Shaping a nanobody to the strands of an AsnC/Lrp ligand-binding domain

An exposed phenylalanine, lying beside a methionine on a β-strand, marked the site studied here. The target was an AsnC/Lrp ligand-binding domain-containing transcription regulator from Candidatus Heimdallarchaeota archaeon LC_3, and the binder was a nanobody.

Target sequence: MSAGAFVLINSEVGKEQEILVKLRDIPHVVESFAVYGVYDLVIRLEADDLDTLKSVISKNIRTVEFIEKTFTMIIES

Starting nanobody: EVQLVESGGGLVQPGGSLRLSCAASGFTFDNYIDSWVRQAPGKGLEWIGVIFEKDLAFYNPSLKSLVTISRDNSKNTLYLQMNSLRAEDTATYYCARVDIDDSEVATFDDMIWGQGTTVTVSS

The predicted pose of the binder on its target:
């Protein structure tokens, strides 16, 4: 069984590309895109289990400088 | 009251195509994520894809070549186009919506679900 998530990210104005570059290097991040809408970025994560997924989000993603707000959608069945 | 209603399911032969619709009504929030999810008999939920604002869509890699998600905002309707259908695509197909205001995390349990539409792929 695998676990997945989407994380929507608002960033400090003008820092979107810097954040995106950092996010692409984080383990379990499999896609990342700038949206430039209500949220600035969206990333997709995959992991073997939910605990790994939650750990990456809290420890590696939410700690990236210039991130102001996140919304996480878990897509594990 | 908020409601999602799927339609367009039915019996289809292997190799066939089908387009499902999901009509949304009664929603008052304007920041949301829409998704299609399916459940084969006796199996768990399998996400198909997610569509964000500006029609940005992401797909389950195992299904990416078979499906396309689109949306007609003038009709408040979400679509799932399925091609080259196989017996293993037999499932109940659901659309689902989640509000992304004021929430930090959502799971499938937090989504508003339709009742589903059943697709049977069989000779």
């Amino acid at each position: 069984m695998s676990a997945g998530a989407f994380v929507l990210i608002n960033s400090e104005v003008g820092k979107e590309q810097e954040i995106l570059v950092k996010l692409r290097d984080i383990p379990h991040v499999v896609e990342s895109f700038a949206v430039y809408g209500v949220y600035d970025l969206v990333i997709r994560l995959e992991a073997d289990d939910l605990d790994t997924l939650k750990s990456v989000i809290s420890k590696n993603i939410r700690t990236v400088e210039f991130i102001e707000k996140t919304f996480t959608m878990i897509i594990e069945s | 009251e908020v409601q999602l209603v799927e339609s367009g399911g039915g019996l289809v032969q292997p190799g066939g195509s089908l387009r499902l619709s999901c009509a949304a009504s009664g929603f008052t929030f304007d920041n949301y994520i829409d998704s299609w999810v399916r459940q084969a008999p006796g199996k768990g939920l399998e996400w198909i894809g997610v569509i964000f604002e500006k029609d940005l869509a992401f797909y389950n890699p195992s299904l990416k070549s078979l499906v396309t998600i689109s949306r007609d905002n003038s009709k408040n309707t979400l679509y799932l186009q399925m091609n080259s259908l196989r017996a293993e695509d037999t499932a109940t197909y659901y659309c689902a919506r989640v509000d992304i205001d004021d929430s930090e995390v959502a799971t499938f349990d937090d989504m508003i679900w339709g009742q589903g539409t059943t697709v049977t792929v069989s000779s």

All structures and changes in binding were computed, not measured. Numbering ran sequentially along each chain and followed no antibody scheme. Each variant was made from the best design so far, called the baseline. At the start, the nanobody's CDR3 ran along the target strand bearing Phe71 and Met73, while CDR2 covered target Phe6, Val42 and the loop around Val38.

The first variant was E53D+F108V. Binder Glu53 had hydrogen-bonded to the backbone of target Gly37 and Val38, and binder Phe108 had rested on target Ile75. The pair was predicted to impair binding and was dropped. Both shorter side chains only grazed the target, suggesting insufficient reach.

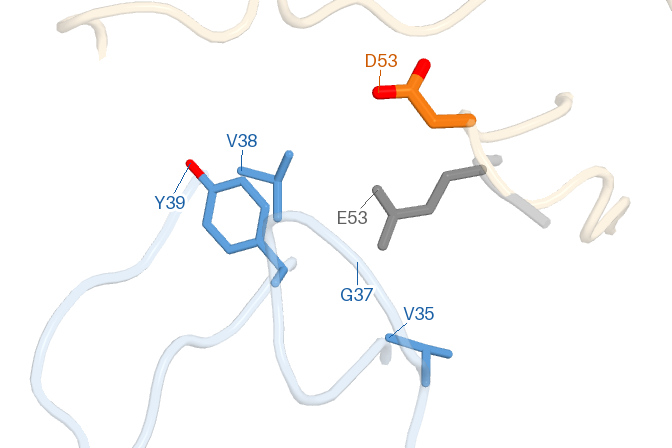
E53D beside target Val35, Gly37, Val38 and Tyr39, with the old side chain gray, the new one orange and target residues blue. Here and below, any dashes link polar atoms that lie close in one sampled model; the discussion ignores those that don't recur across predictions.

F108H alone replaced the ring lying against target Ile75. Predicted binding was about unchanged, and the baseline stood. Histidine merely brushed target Ile74, Ile75 and Glu76, so phenylalanine's contact appeared dispensable.

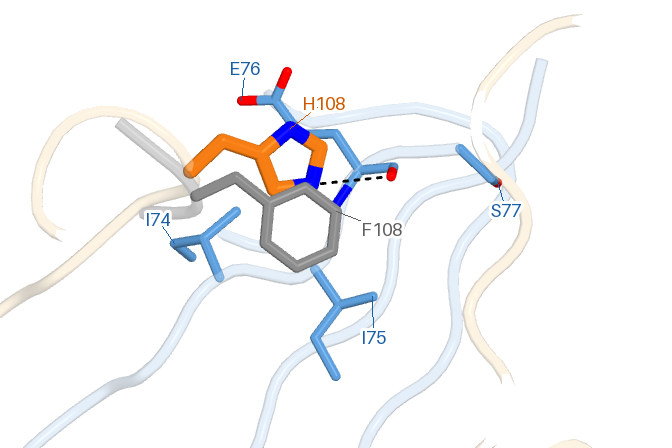
F108H beside target Ile74, Ile75 and Glu76.

I100P+V105E+A106V altered CDR3. Ile100 had touched target Leu8, Tyr39 and Phe71, Val105 had skimmed target Arg62, and Ala106 had met target Phe71. The combination was predicted to improve binding and became the baseline. Glu105 formed salt bridges with Lys54 and Arg62 of the target, and Val106 added target Met73, although Pro100 gave up Leu8. Charge pairing and fuller hydrophobic packing were both plausible causes.

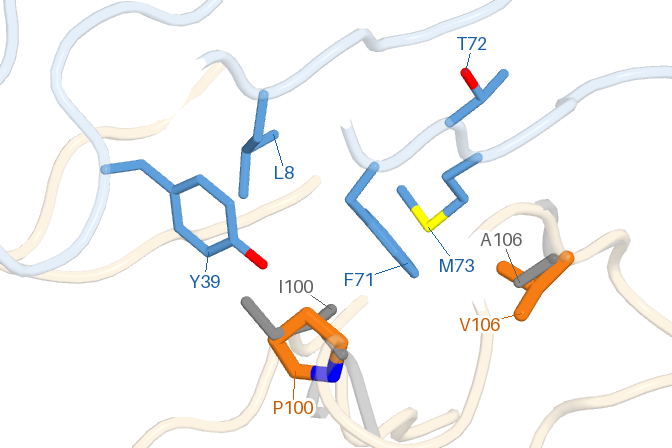
A106V and I100P among target Leu8, Tyr39, Phe71 and Met73.

In V98I+E104P+T107R, the replaced valine had grazed target Phe71 and Met73, the glutamate had bonded backbone to backbone with target Thr72, and the threonine had touched target Ile74. The variant was expected to hurt binding greatly. Pro104 kept the backbone bond and Arg107 paired with target Glu76, so the contacts offered little explanation beyond the lost Ile74 packing.

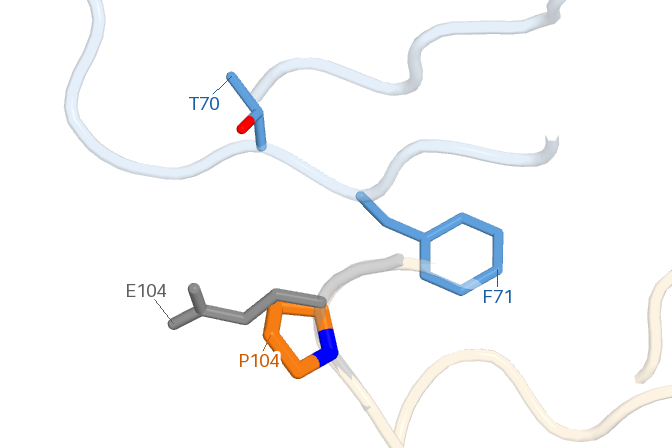
E104P beside target Thr70 and Phe71.

F52L+K54G replaced a ring contacting target Phe6, Leu8 and Val42, and a lysine bonded to the backbone of target Tyr36. Predicted binding stayed about level, and the baseline was retained. Leu52 made only faint contact and Gly54 none that lasted. New contacts from binder Leu56 and Pro61 may have compensated.

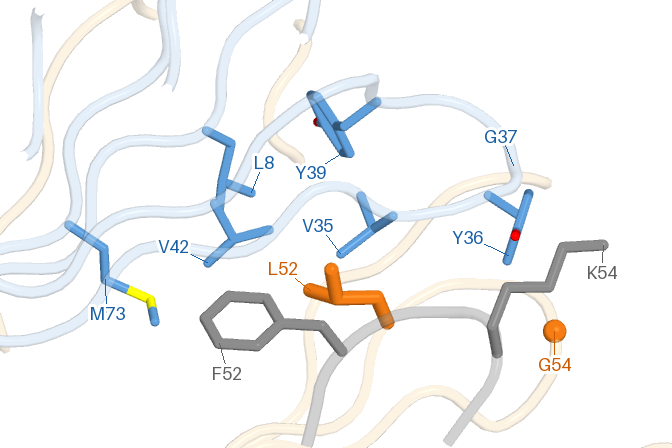
F52L and K54G near target Leu8, Tyr36 and Val42.

K54G+V106A removed the same lysine and trimmed the valine covering target Phe71 and Met73. This was predicted to diminish binding. Ala106 no longer reached Met73, and binder Glu105 lost its bridge to target Arg62. Because K54G had been tolerated alongside F52L, the alanine was the likelier cause.

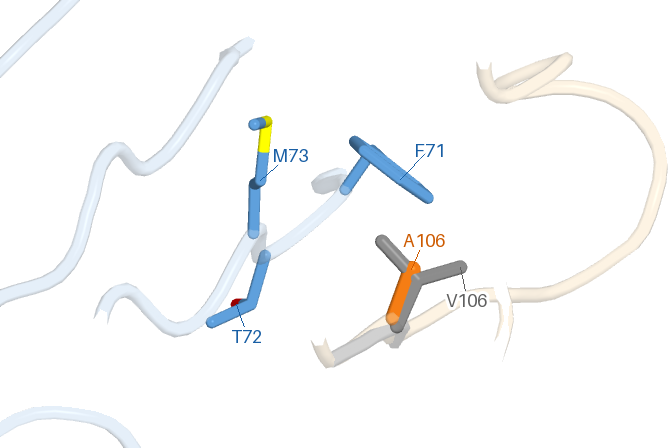
V106A beside target Phe71, Thr72 and Met73.

I33W+V98F+V106M enlarged three residues facing target Phe71 and Met73, of which Val98 had touched only lightly. It was predicted to impair binding severely. Trp33 added target Leu8 and Tyr39, but Met106 lost Met73, and binder Val50 and Phe52 lost target Phe6. The extra bulk probably disturbed the fit of neighbouring residues.

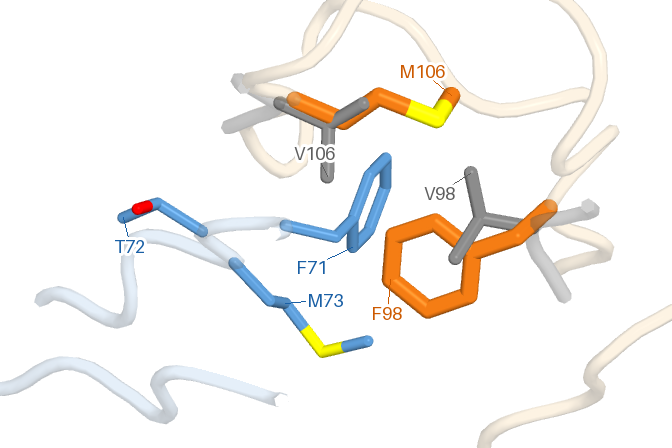
V106M and V98F beside target Phe71 and Met73.

V98M+E105T+F108K changed the loosely contacting Val98, the glutamate bridging target Lys54 and Arg62, and the ring on target Ile75. These substitutions were expected to hurt binding considerably. Met98 settled against target Phe71 and Met73, and Lys108 paired with target Glu76, while Thr105 hydrogen-bonded to Arg62. The gains apparently could not replace the salt bridges and Ile75 packing.

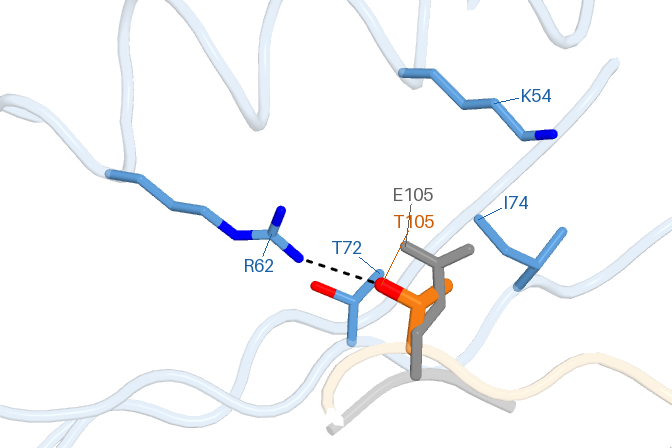
E105T among target Lys54, Arg62, Thr72 and Ile74.

F58Y+E104D altered a ring spanning target Phe6, Glu31, Phe33, Val42 and Arg44, along with a backbone partner of target Thr72. The pair was predicted to diminish binding. Tyr58 lost Glu31 and Arg44, whereas Asp104 kept its bond. The added hydroxyl may have fitted poorly, though the aspartate could also have contributed.

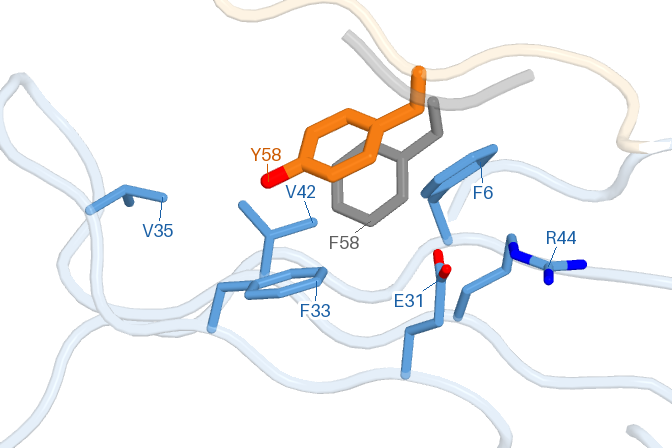
F58Y among target Phe6, Glu31, Phe33, Val42 and Arg44.

E53V+K54V+V106L replaced the CDR2 side chains bonded to the backbone of target Tyr36, Val38 and Tyr39, and the valine over target Phe71 and Met73. It was predicted to impair binding sharply. The new valines could not form those hydrogen bonds, and Leu106 missed Met73. Either loss could have mattered.

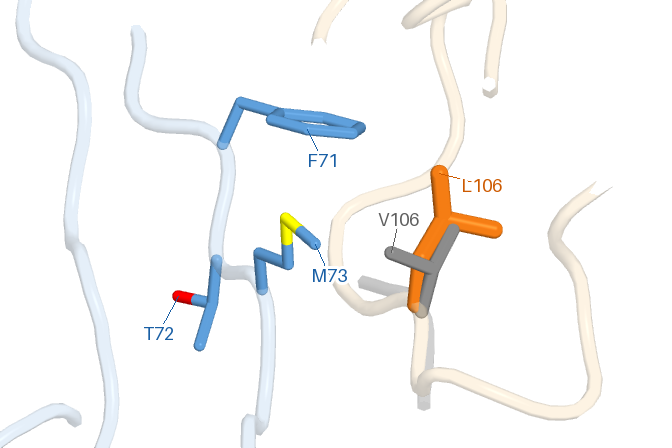
V106L beside target Phe71, Thr72 and Met73.

V106A+M111F changed two residues that lay against target Met73, and was expected to hurt binding. Phe111 kept that contact, but Ala106 lost it, and binder Glu105 again parted from target Arg62. The repetition suggested that Val106 helped to seat this stretch of CDR3.

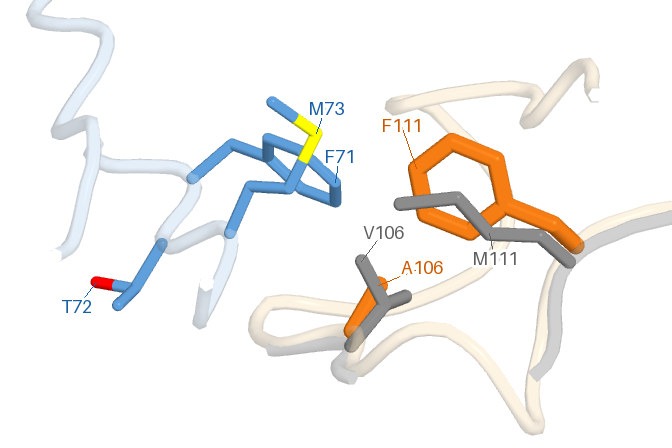
V106A and M111F near target Phe71 and Met73.

F108L exchanged the ring on target Ile75 for a branched aliphatic chain. It was predicted to boost binding and was carried forward. Leu108 retained Ile75, binder Glu105 gained target Ile74, and the backbone of binder Tyr59 bonded to target Arg44, although some packing by binder Ile33 and Thr107 was lost. Leucine seemed to supply enough hydrophobic reach with less bulk.

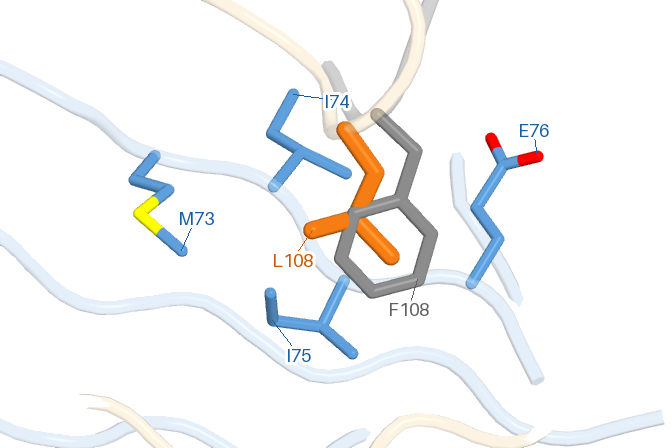
F108L beside target Met73, Ile74, Ile75 and Glu76.

In N31L+V106Q+T107V, the original residues had respectively touched target Val38, covered Phe71 and Met73, and grazed Ile74. The variant was predicted to diminish binding greatly. Leu31 kept Val38 and Val107 lay more firmly against Ile74, but Gln106 lost Met73. A polar amide probably suited this hydrophobic patch poorly, although it was not tested alone.

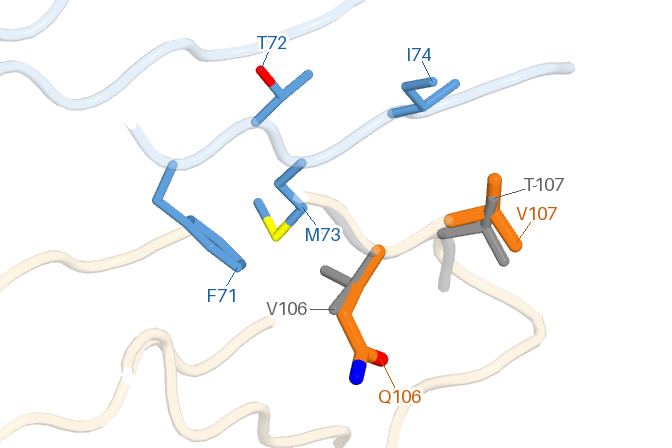
V106Q and T107V beside target Phe71, Met73 and Ile74.

E53P+D101E+D109R changed three acidic residues. Glu53 had bonded to the backbone of target Val38 and Tyr39, Asp101 had paired with target Lys69, and Asp109 had no lasting contact. Binding was expected to remain about the same, so the baseline stayed. Glu101 preserved the salt bridge, and Pro53 leaned on Val38 and Tyr39, perhaps offsetting the lost hydrogen bonds.

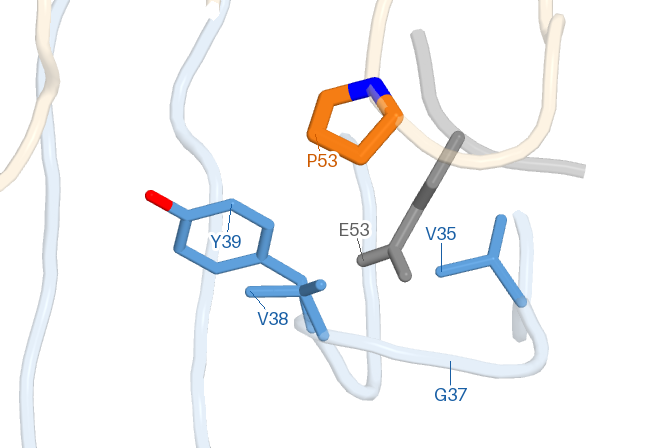
E53P beside target Val35, Gly37, Val38 and Tyr39.

L56F+E104D replaced a leucine touching target Val42 and shortened the glutamate whose backbone bonded to target Thr72. The pair was predicted to impair binding. Phe56 shifted to target Val35 and Tyr36, and binder Phe52 lost target Phe6. CDR2 may have been displaced, but Asp104, despite keeping its bond, had now appeared in two unfavorable variants.

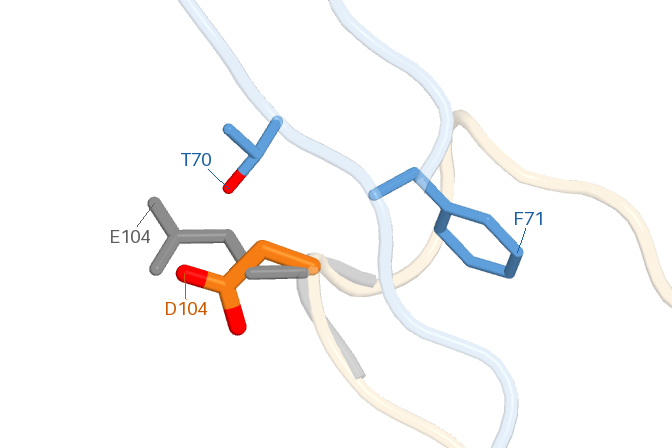
E104D beside target Thr70 and Phe71.

D30S+F58I changed an aspartate without stable target contact and the ring over target Phe6, Glu31, Phe33 and Val42. It was expected to help binding and became the baseline. Ile58 kept only Phe6 and Phe33, but binder Ile33, Trp47 and Leu56 gained target Met73, Arg44 and Phe33, respectively. The smaller side chain may have let the surfaces settle together, although a contribution from Ser30 could not be excluded.

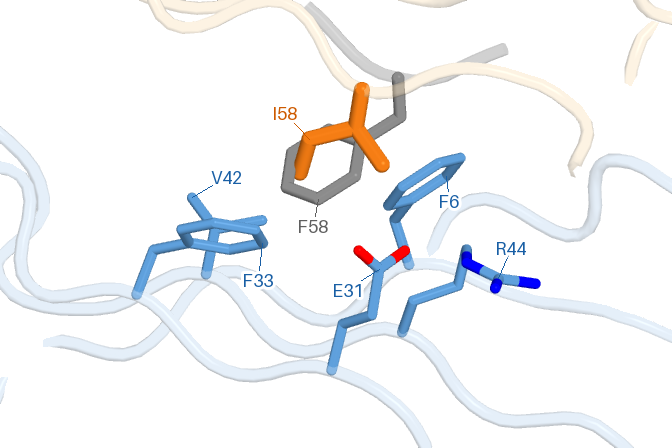
F58I among target Phe6, Glu31, Phe33, Val42 and Arg44.

The best design overall carried D30S+F58I+I100P+V105E+A106V+F108L. It was predicted to bind far better than the starting nanobody, with a confidently modelled interface.

Final nanobody: EVQLVESGGGLVQPGGSLRLSCAASGFTFSNYIDSWVRQAPGKGLEWIGVIFEKDLAIYNPSLKSLVTISRDNSKNTLYLQMNSLRAEDTATYYCARVDPDDSEEVTLDDMIWGQGTTVTVSS

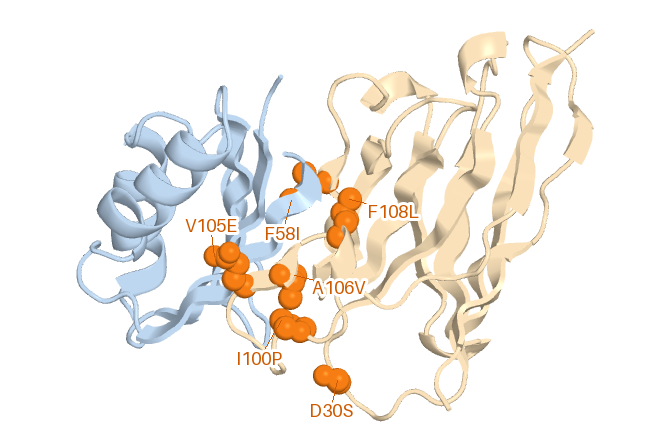
The final complex, with the target pale blue, the binder pale orange and side chains differing from the start as orange spheres.

The predictions favored a CDR3 whose backbone paired with target Thr72 and Ile74. Along it, they favored glutamate at binder position 105 facing target Lys54 and Arg62, valine at 106 over target Phe71 and Met73, and leucine at 108 against target Ile75, with an acid at 101 retained beside target Lys69. Hydrophobic binder residues at 33, 47, 50, 52, 56 and 58 covered the target's strands, and binder Glu53 held the loop backbone, although proline was tolerated there in one combination. The changes to avoid, mostly inferred from combined substitutions, were crowding target Phe71 and Met73, removing the charge at binder 105, placing aspartate or valine at 53, and making 106 smaller, longer or polar.